Substitutions in a nanobody designed against an RpiR family regulator

The target is an RpiR family transcriptional regulator from the Rhizobium/Agrobacterium group.

Target sequence: MCRILVIEEPTTFDELVDIVCASDQKLSSDQALVAKTIISTPEIMAFGTARSVADRCGTSPSTVMRLATSLGFASFRELRKLFRQHVRMTSSRSSK

Starting nanobody, numbered sequentially like the target: EVQLVESGGGLVQAGGSLRLSCVASGIDIEGLLMAWYRQPPGNERDWVATIVNEQTYYADSVKGRFTVSRDNAKNTLYLQMNSLEPEDTATYYCWDDPDDIWGQGTLVTVSS

In silico complex, binder last:
Amino acid sequence: MCRILVIEEPTTFDELVDIVCASDQKLSSDQALVAKTIISTPEIMAFGTARSVADRCGTSPSTVMRLATSLGFASFRELRKLFRQHVRMTSSRSSK
Amino acid sequence: EVQLVESGGGLVQAGGSLRLSCVASGIDIEGLLMAWYRQPPGNERDWVATIVNEQTYYADSVKGRFTVSRDNAKNTLYLQMNSLEPEDTATYYCWDDPDDIWGQGTLVTVSS
Repeated sequence: MCRILVIEEPTTFDELVDIVCASDQKLSSDQALVAKTIISTPEIMAFGTARSVADRCGTSPSTVMRLATSLGFASFRELRKLFRQHVRMTSSRSSK
Repeated sequence: EVQLVESGGGLVQAGGSLRLSCVASGIDIEGLLMAWYRQPPGNERDWVATIVNEQTYYADSVKGRFTVSRDNAKNTLYLQMNSLEPEDTATYYCWDDPDDIWGQGTLVTVSS
């Protein structure tokens, strides 16, 4: 379920998911595909580049970079940093 | 000071195997997010593999052929590369997330 949030830059993966959901009708079809892909497979965003993500999604690096600013990030690098944090958090969850 | 030193690169025939090592100093690598990247001649640096805690992730081009691991006692990160192809020719770099530090790299050349 989408929550409508007024936030400048998301600080958690859950906030990012909420913003993507709320922005669905504002994103181009290519941007929406990139957003869905990186949310379902976070490692490609966390460790990739705009080019590698674009290649995975069949689109251009500029589409990937514009998605970052459309989601409230200053740059692709800032969006990637949030994905790296997400990977660290989900990988450090204990199953001991 | 945190330092990463890669080794184990060299010339290998296609279909062969090679294991790279990355010895860390100045930081305890246990549990840390660390990765291997590679830079083919004349190209940008590409992601290869990541390890964080017990989880591993691989780029599509190396899945099933490469394995990332670490030995906490030796403070060393490894990359086992099997079924090597000429397209794997690159300088391989070790990287640690907390410090955003790269090693100097180790050259792998895969001949056809």

All structures and outcomes are computed rather than measured, with the effect of each substitution inferred from how a predictive model rates the interface.

The first variant, Y57D, ranks far lower than the starting design, which serves as the template. In the template, Y57 of the binder's CDR2 rests against target E43 and V87 and forms a hydrogen bond with target S91. With aspartate there, the model cannot place the nanobody reliably. Aspartate offers little nonpolar surface and would bring a negative charge near E43, either of which may contribute.

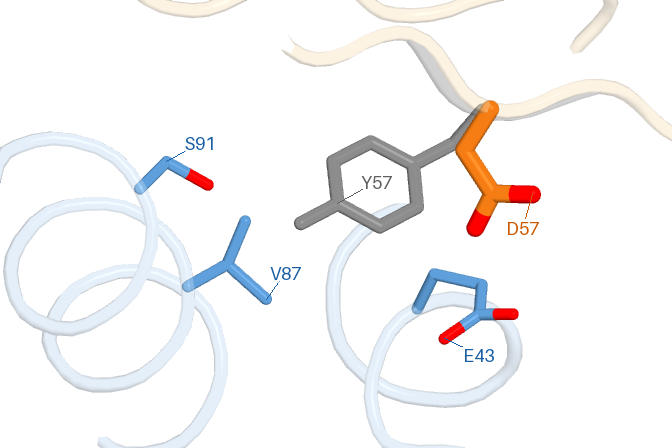
Y57D is laid onto the template's pose near target E43, V87 and S91, with the old side chain in gray, the new one in orange and target residues in blue. The close-ups each come from a single predicted structure, whose polar contacts are dashed; a bond that most other predictions lack is treated as absent in the text.

L33F+Y57G also ranks far lower. Binder L33, in CDR1, normally lies against target F47 and R88, but this variant has no dependable pose from which to read new contacts. Phenylalanine could crowd the space that leucine fills, while glycine removes the side chain that reached E43, V87 and S91. Their separate effects cannot be distinguished.

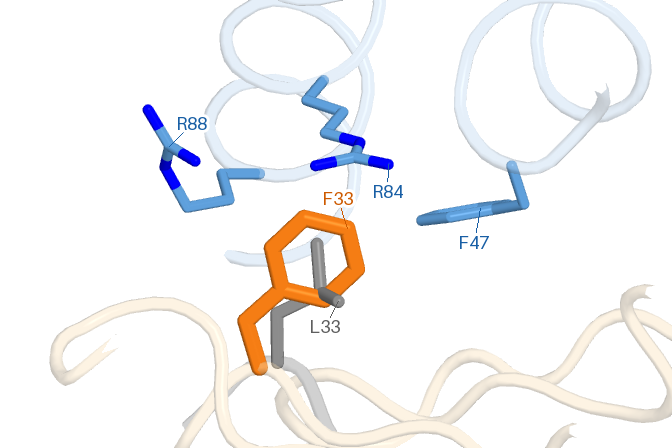
L33F is laid onto the template's pose beside target F47, R84 and R88.

N53Y ranks higher and becomes the template. The original CDR2 asparagine touches target S91 and S92 and makes a hydrogen bond to the S91 backbone. Tyrosine gives up that bond and lies against S92 and S95, while binder Q55 gains a contact with target S94. A broad ring may cover more of this serine-rich stretch at the end of the target chain, enough to outweigh the lost hydrogen bond.

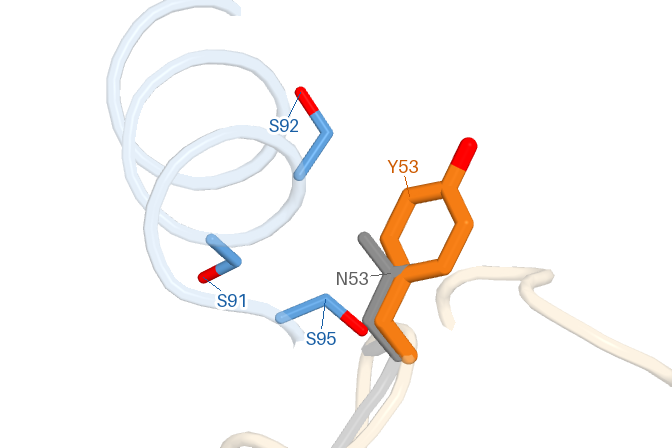
N53Y is shown with target S91, S92 and S95.

With E54D, the ranking is essentially unchanged, and the substitution is not kept. The CDR2 glutamate has no consistent partner on the target, whereas the shorter aspartate touches target S95. The charge is preserved, and the added contact at the edge of the interface appears to count for little.

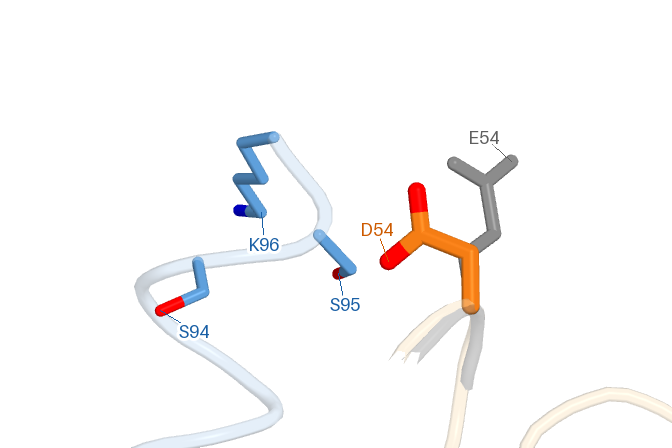
E54D is shown with target S94, S95 and K96.

Y53G+Q55R ranks lower than the template. Glycine at binder position 53 loses the tyrosine's contacts with target S92 and S95, and arginine at 55 keeps the contact with S91 but not with S94. CDR2 therefore covers less of the target's tail. Removal of the ring is a plausible cause, although the arginine, introduced near a positively charged segment, may share responsibility.

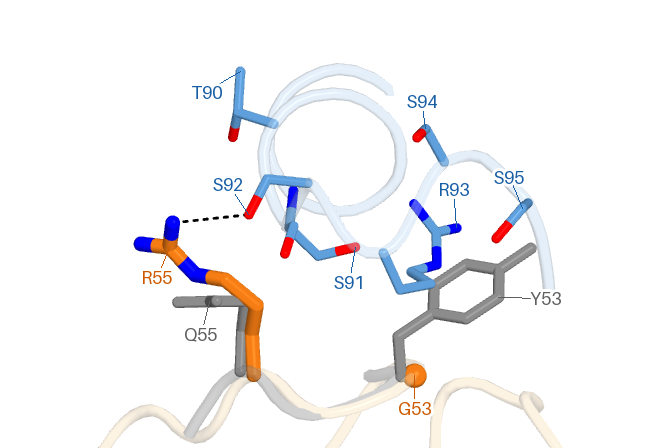
Y53G+Q55R is shown with the target segment from T90 to S95.

The pair V52L+Y53G ranks far lower. Leucine at binder position 52 touches target S91 as valine does, and G53 again has no lasting contact. The losses also spread: binder L33 parts from target R88, Q55 parts from S94, and Y57 loses its hydrogen bond to S91. This fall is larger than that of the previous glycine variant, suggesting that the longer leucine disturbs how the loop sits, though V52L is not tested alone.

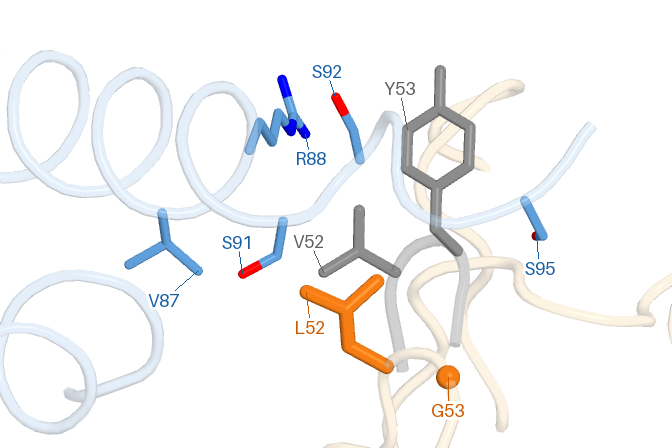
V52L+Y53G is shown with target V87, R88, S91, S92 and S95.

For L33R+Y57L, the ranking is far lower, and the model settles on no credible arrangement of the complex. Arginine would put a positive charge where binder L33 meets target F47 and R88. Leucine at 57 remains nonpolar but has neither the shape of tyrosine nor its hydroxyl for bonding to target S91. Either substitution, or both, could be responsible.

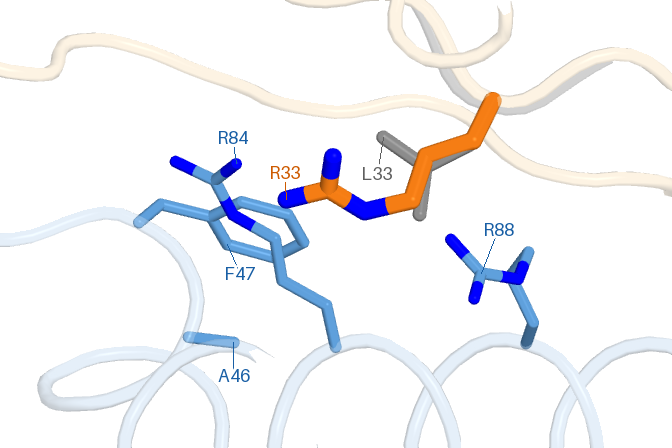
L33R is laid onto the template's pose among target A46, F47, R84 and R88.

Y57H+W95Y likewise ranks far lower. Histidine at binder position 57 still meets target E43 and V87 but makes no hydrogen bond to S91. In CDR3, W95 lies against target R84, and its tyrosine replacement forms a hydrogen bond with that residue instead. The large tryptophan ring may suit the arginine side chain better than a polar contact does, but this modest exchange of contacts does not clearly explain so large a fall.

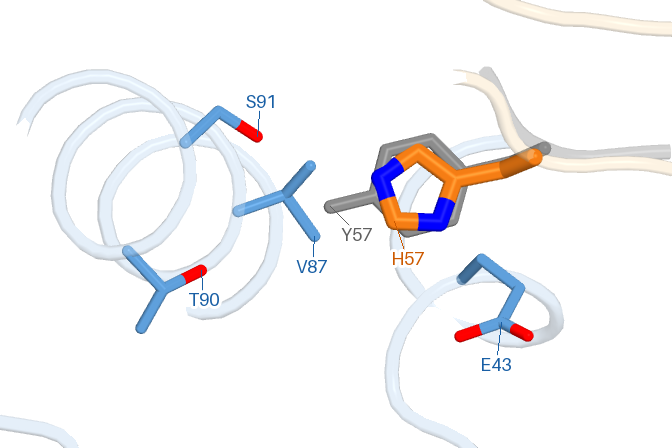
Y57H is shown with target E43, V87, T90 and S91.

Q55S ranks level with the template and is not adopted. Serine at this CDR2 position retains the contact with target S91 and loses the one with S94. The S94 contact thus seems dispensable, and a small polar residue serves about as well as glutamine.

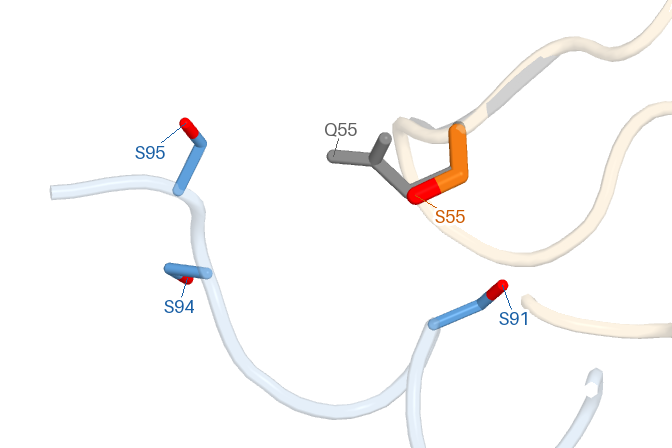
Q55S is shown with target S91, S94 and S95.

The single substitution L33E ranks far lower. The leucine's contacts with target F47 and R88 give way to a complex whose geometry the model cannot settle. Glutamate might be expected to pair with R88, but it would also place a charge against the F47 ring. The position appears to favor a nonpolar side chain over a complementary charge.

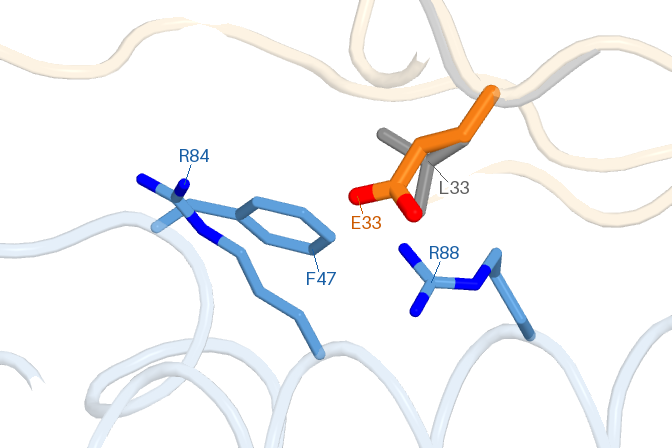
L33E is laid onto the template's pose beside target F47, R84 and R88.

P98K ranks higher and joins N53Y in the template. Neither proline nor lysine at this CDR3 position touches the target consistently, so the contacts do not explain the gain. Replacing proline frees the backbone, and lysine offsets some of the charge of the neighboring binder aspartates, but any such indirect effect is conjecture.

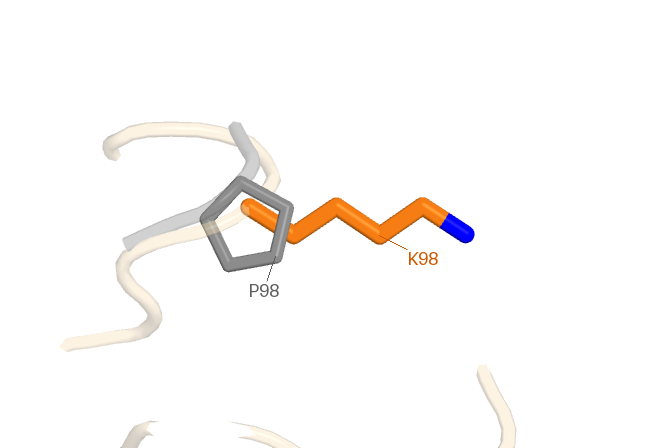
P98K is shown with no target residue close enough to be drawn.

T50L ranks far lower, leaving the template as it is. Binder T50, in CDR2, sits against target F47, and with leucine in its place no reliable pose emerges. Although leucine is generally a good partner for an aromatic ring, binder L33 and W47 already adjoin target F47, and there may be room only for a compact side chain.

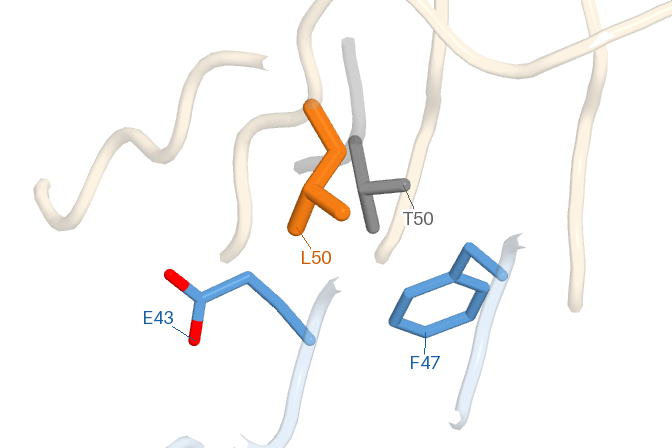
T50L is shown with target E43 and F47.

Combining Y53L+Q55Y gives a variant that ranks far lower. In the current template, binder Y53 contacts target S92, and Q55 contacts S91 and S94. After substitution, both residues touch only S91. A tyrosine at 55 does not make up for the one removed from 53, perhaps because the ring is useful only where it can reach S92, although the two effects are not separated.

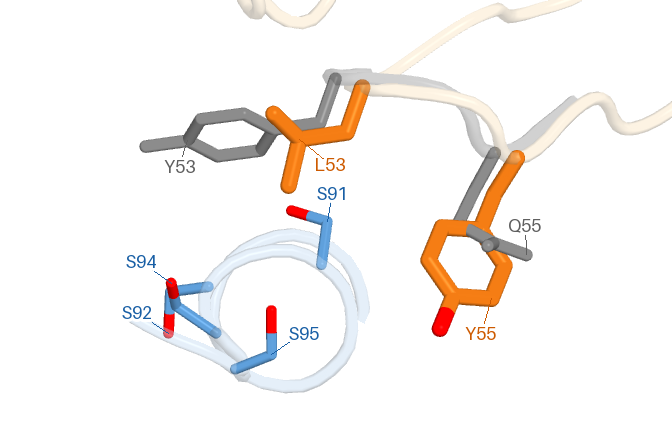
Y53L+Q55Y is shown with target S91, S92, S94 and S95.

L33R, now on its own, ranks far lower. The contacts of binder L33 with target F47 and R88 are again replaced by an uncertain pose, so the arginine is sufficient for a large fall in this template. Repulsion from R88 may contribute, but glutamate fares similarly. The explanation that fits both is that a charged group is poorly accommodated in the space leucine fills beside F47.

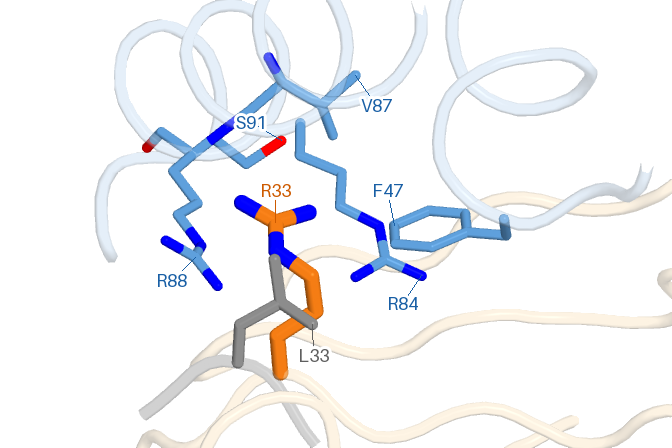
L33R is shown with target F47, R84, V87, R88 and S91.

Y57I+D99P ranks higher, and both substitutions enter the template. Binder I57 keeps the contact with target E43 but gives up the tyrosine's contact with V87 and its hydrogen bond to S91. CDR3 position 99 has no stable target contact as either aspartate or proline. Nearby, however, binder W95 now reaches target F47, and K98 lies against R88 despite their like charges. Proline may reshape CDR3, or the smaller isoleucine may let the nanobody sit differently, and neither can be credited alone. The result does show that the tyrosine and its hydrogen bond are not indispensable. Because the earlier Y57L variant also carried L33R, it says little about leucine at 57.

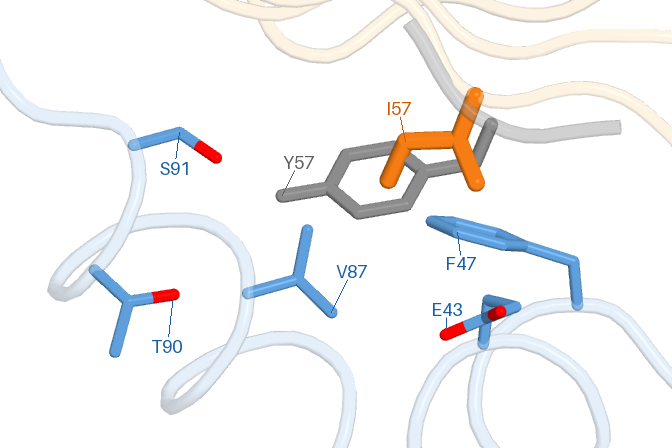
Y57I is shown with target E43, F47, V87, T90 and S91.

V52Q ranks far lower and is discarded. Binder V52 in this template fits against target R88 and S91, whereas glutamine only grazes V87, R88, S91 and S92, and binder Y53 loses a contact it now makes with S91. Together with the V52L variant, this suggests that a short, branched side chain lets CDR2 lie close to the target and that longer ones unsettle it.

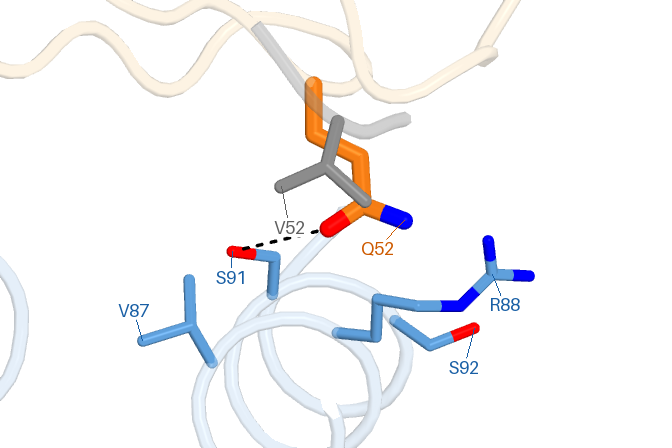
V52Q is shown with target V87, R88, S91 and S92.

The best design overall carries N53Y+Y57I+P98K+D99P. It ranks far higher than the starting nanobody, and its interface is predicted with confidence.

Final sequence: EVQLVESGGGLVQAGGSLRLSCVASGIDIEGLLMAWYRQPPGNERDWVATIVYEQTIYADSVKGRFTVSRDNAKNTLYLQMNSLEPEDTATYYCWDDKPDIWGQGTLVTVSS

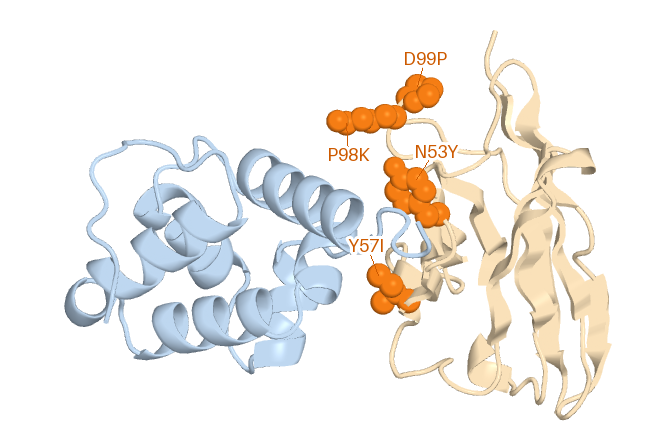
The final complex is shown with the target in pale blue, the binder in pale orange and the side chains that differ from the start as orange spheres.

The predictions favor a binder that surrounds target F47 with closely fitted, uncharged side chains. In the final model these are L33, W47, T50 and W95, with framework Y37 forming a hydrogen bond to the F47 backbone. Leucine at 33 and compact threonine at 50 are the preferred residues among those tried. Target R84 and R88 are met by salt bridges from binder D97, with W95 against R84 and L33 and V52 against R88, while framework E44 pairs with target R51. These acidic residues and the framework contacts are never varied, so their importance rests on the modelled structure alone.

Along the target's tail, the predictions favor a short, branched residue at binder position 52 and tyrosine at 53, covering S91 and S92. Positions 54 and 55 tolerate the conservative polar substitutions tried. Isoleucine at 57, against target E43, is favored in combination with proline at 99, and lysine at 98 is favored over proline for reasons the contacts leave open. The predictions argue against a charge at 33, longer side chains at 50 or 52, and aspartate at 57. Replacing Y53 or W95 also appears unfavorable, although that evidence comes only from paired substitutions.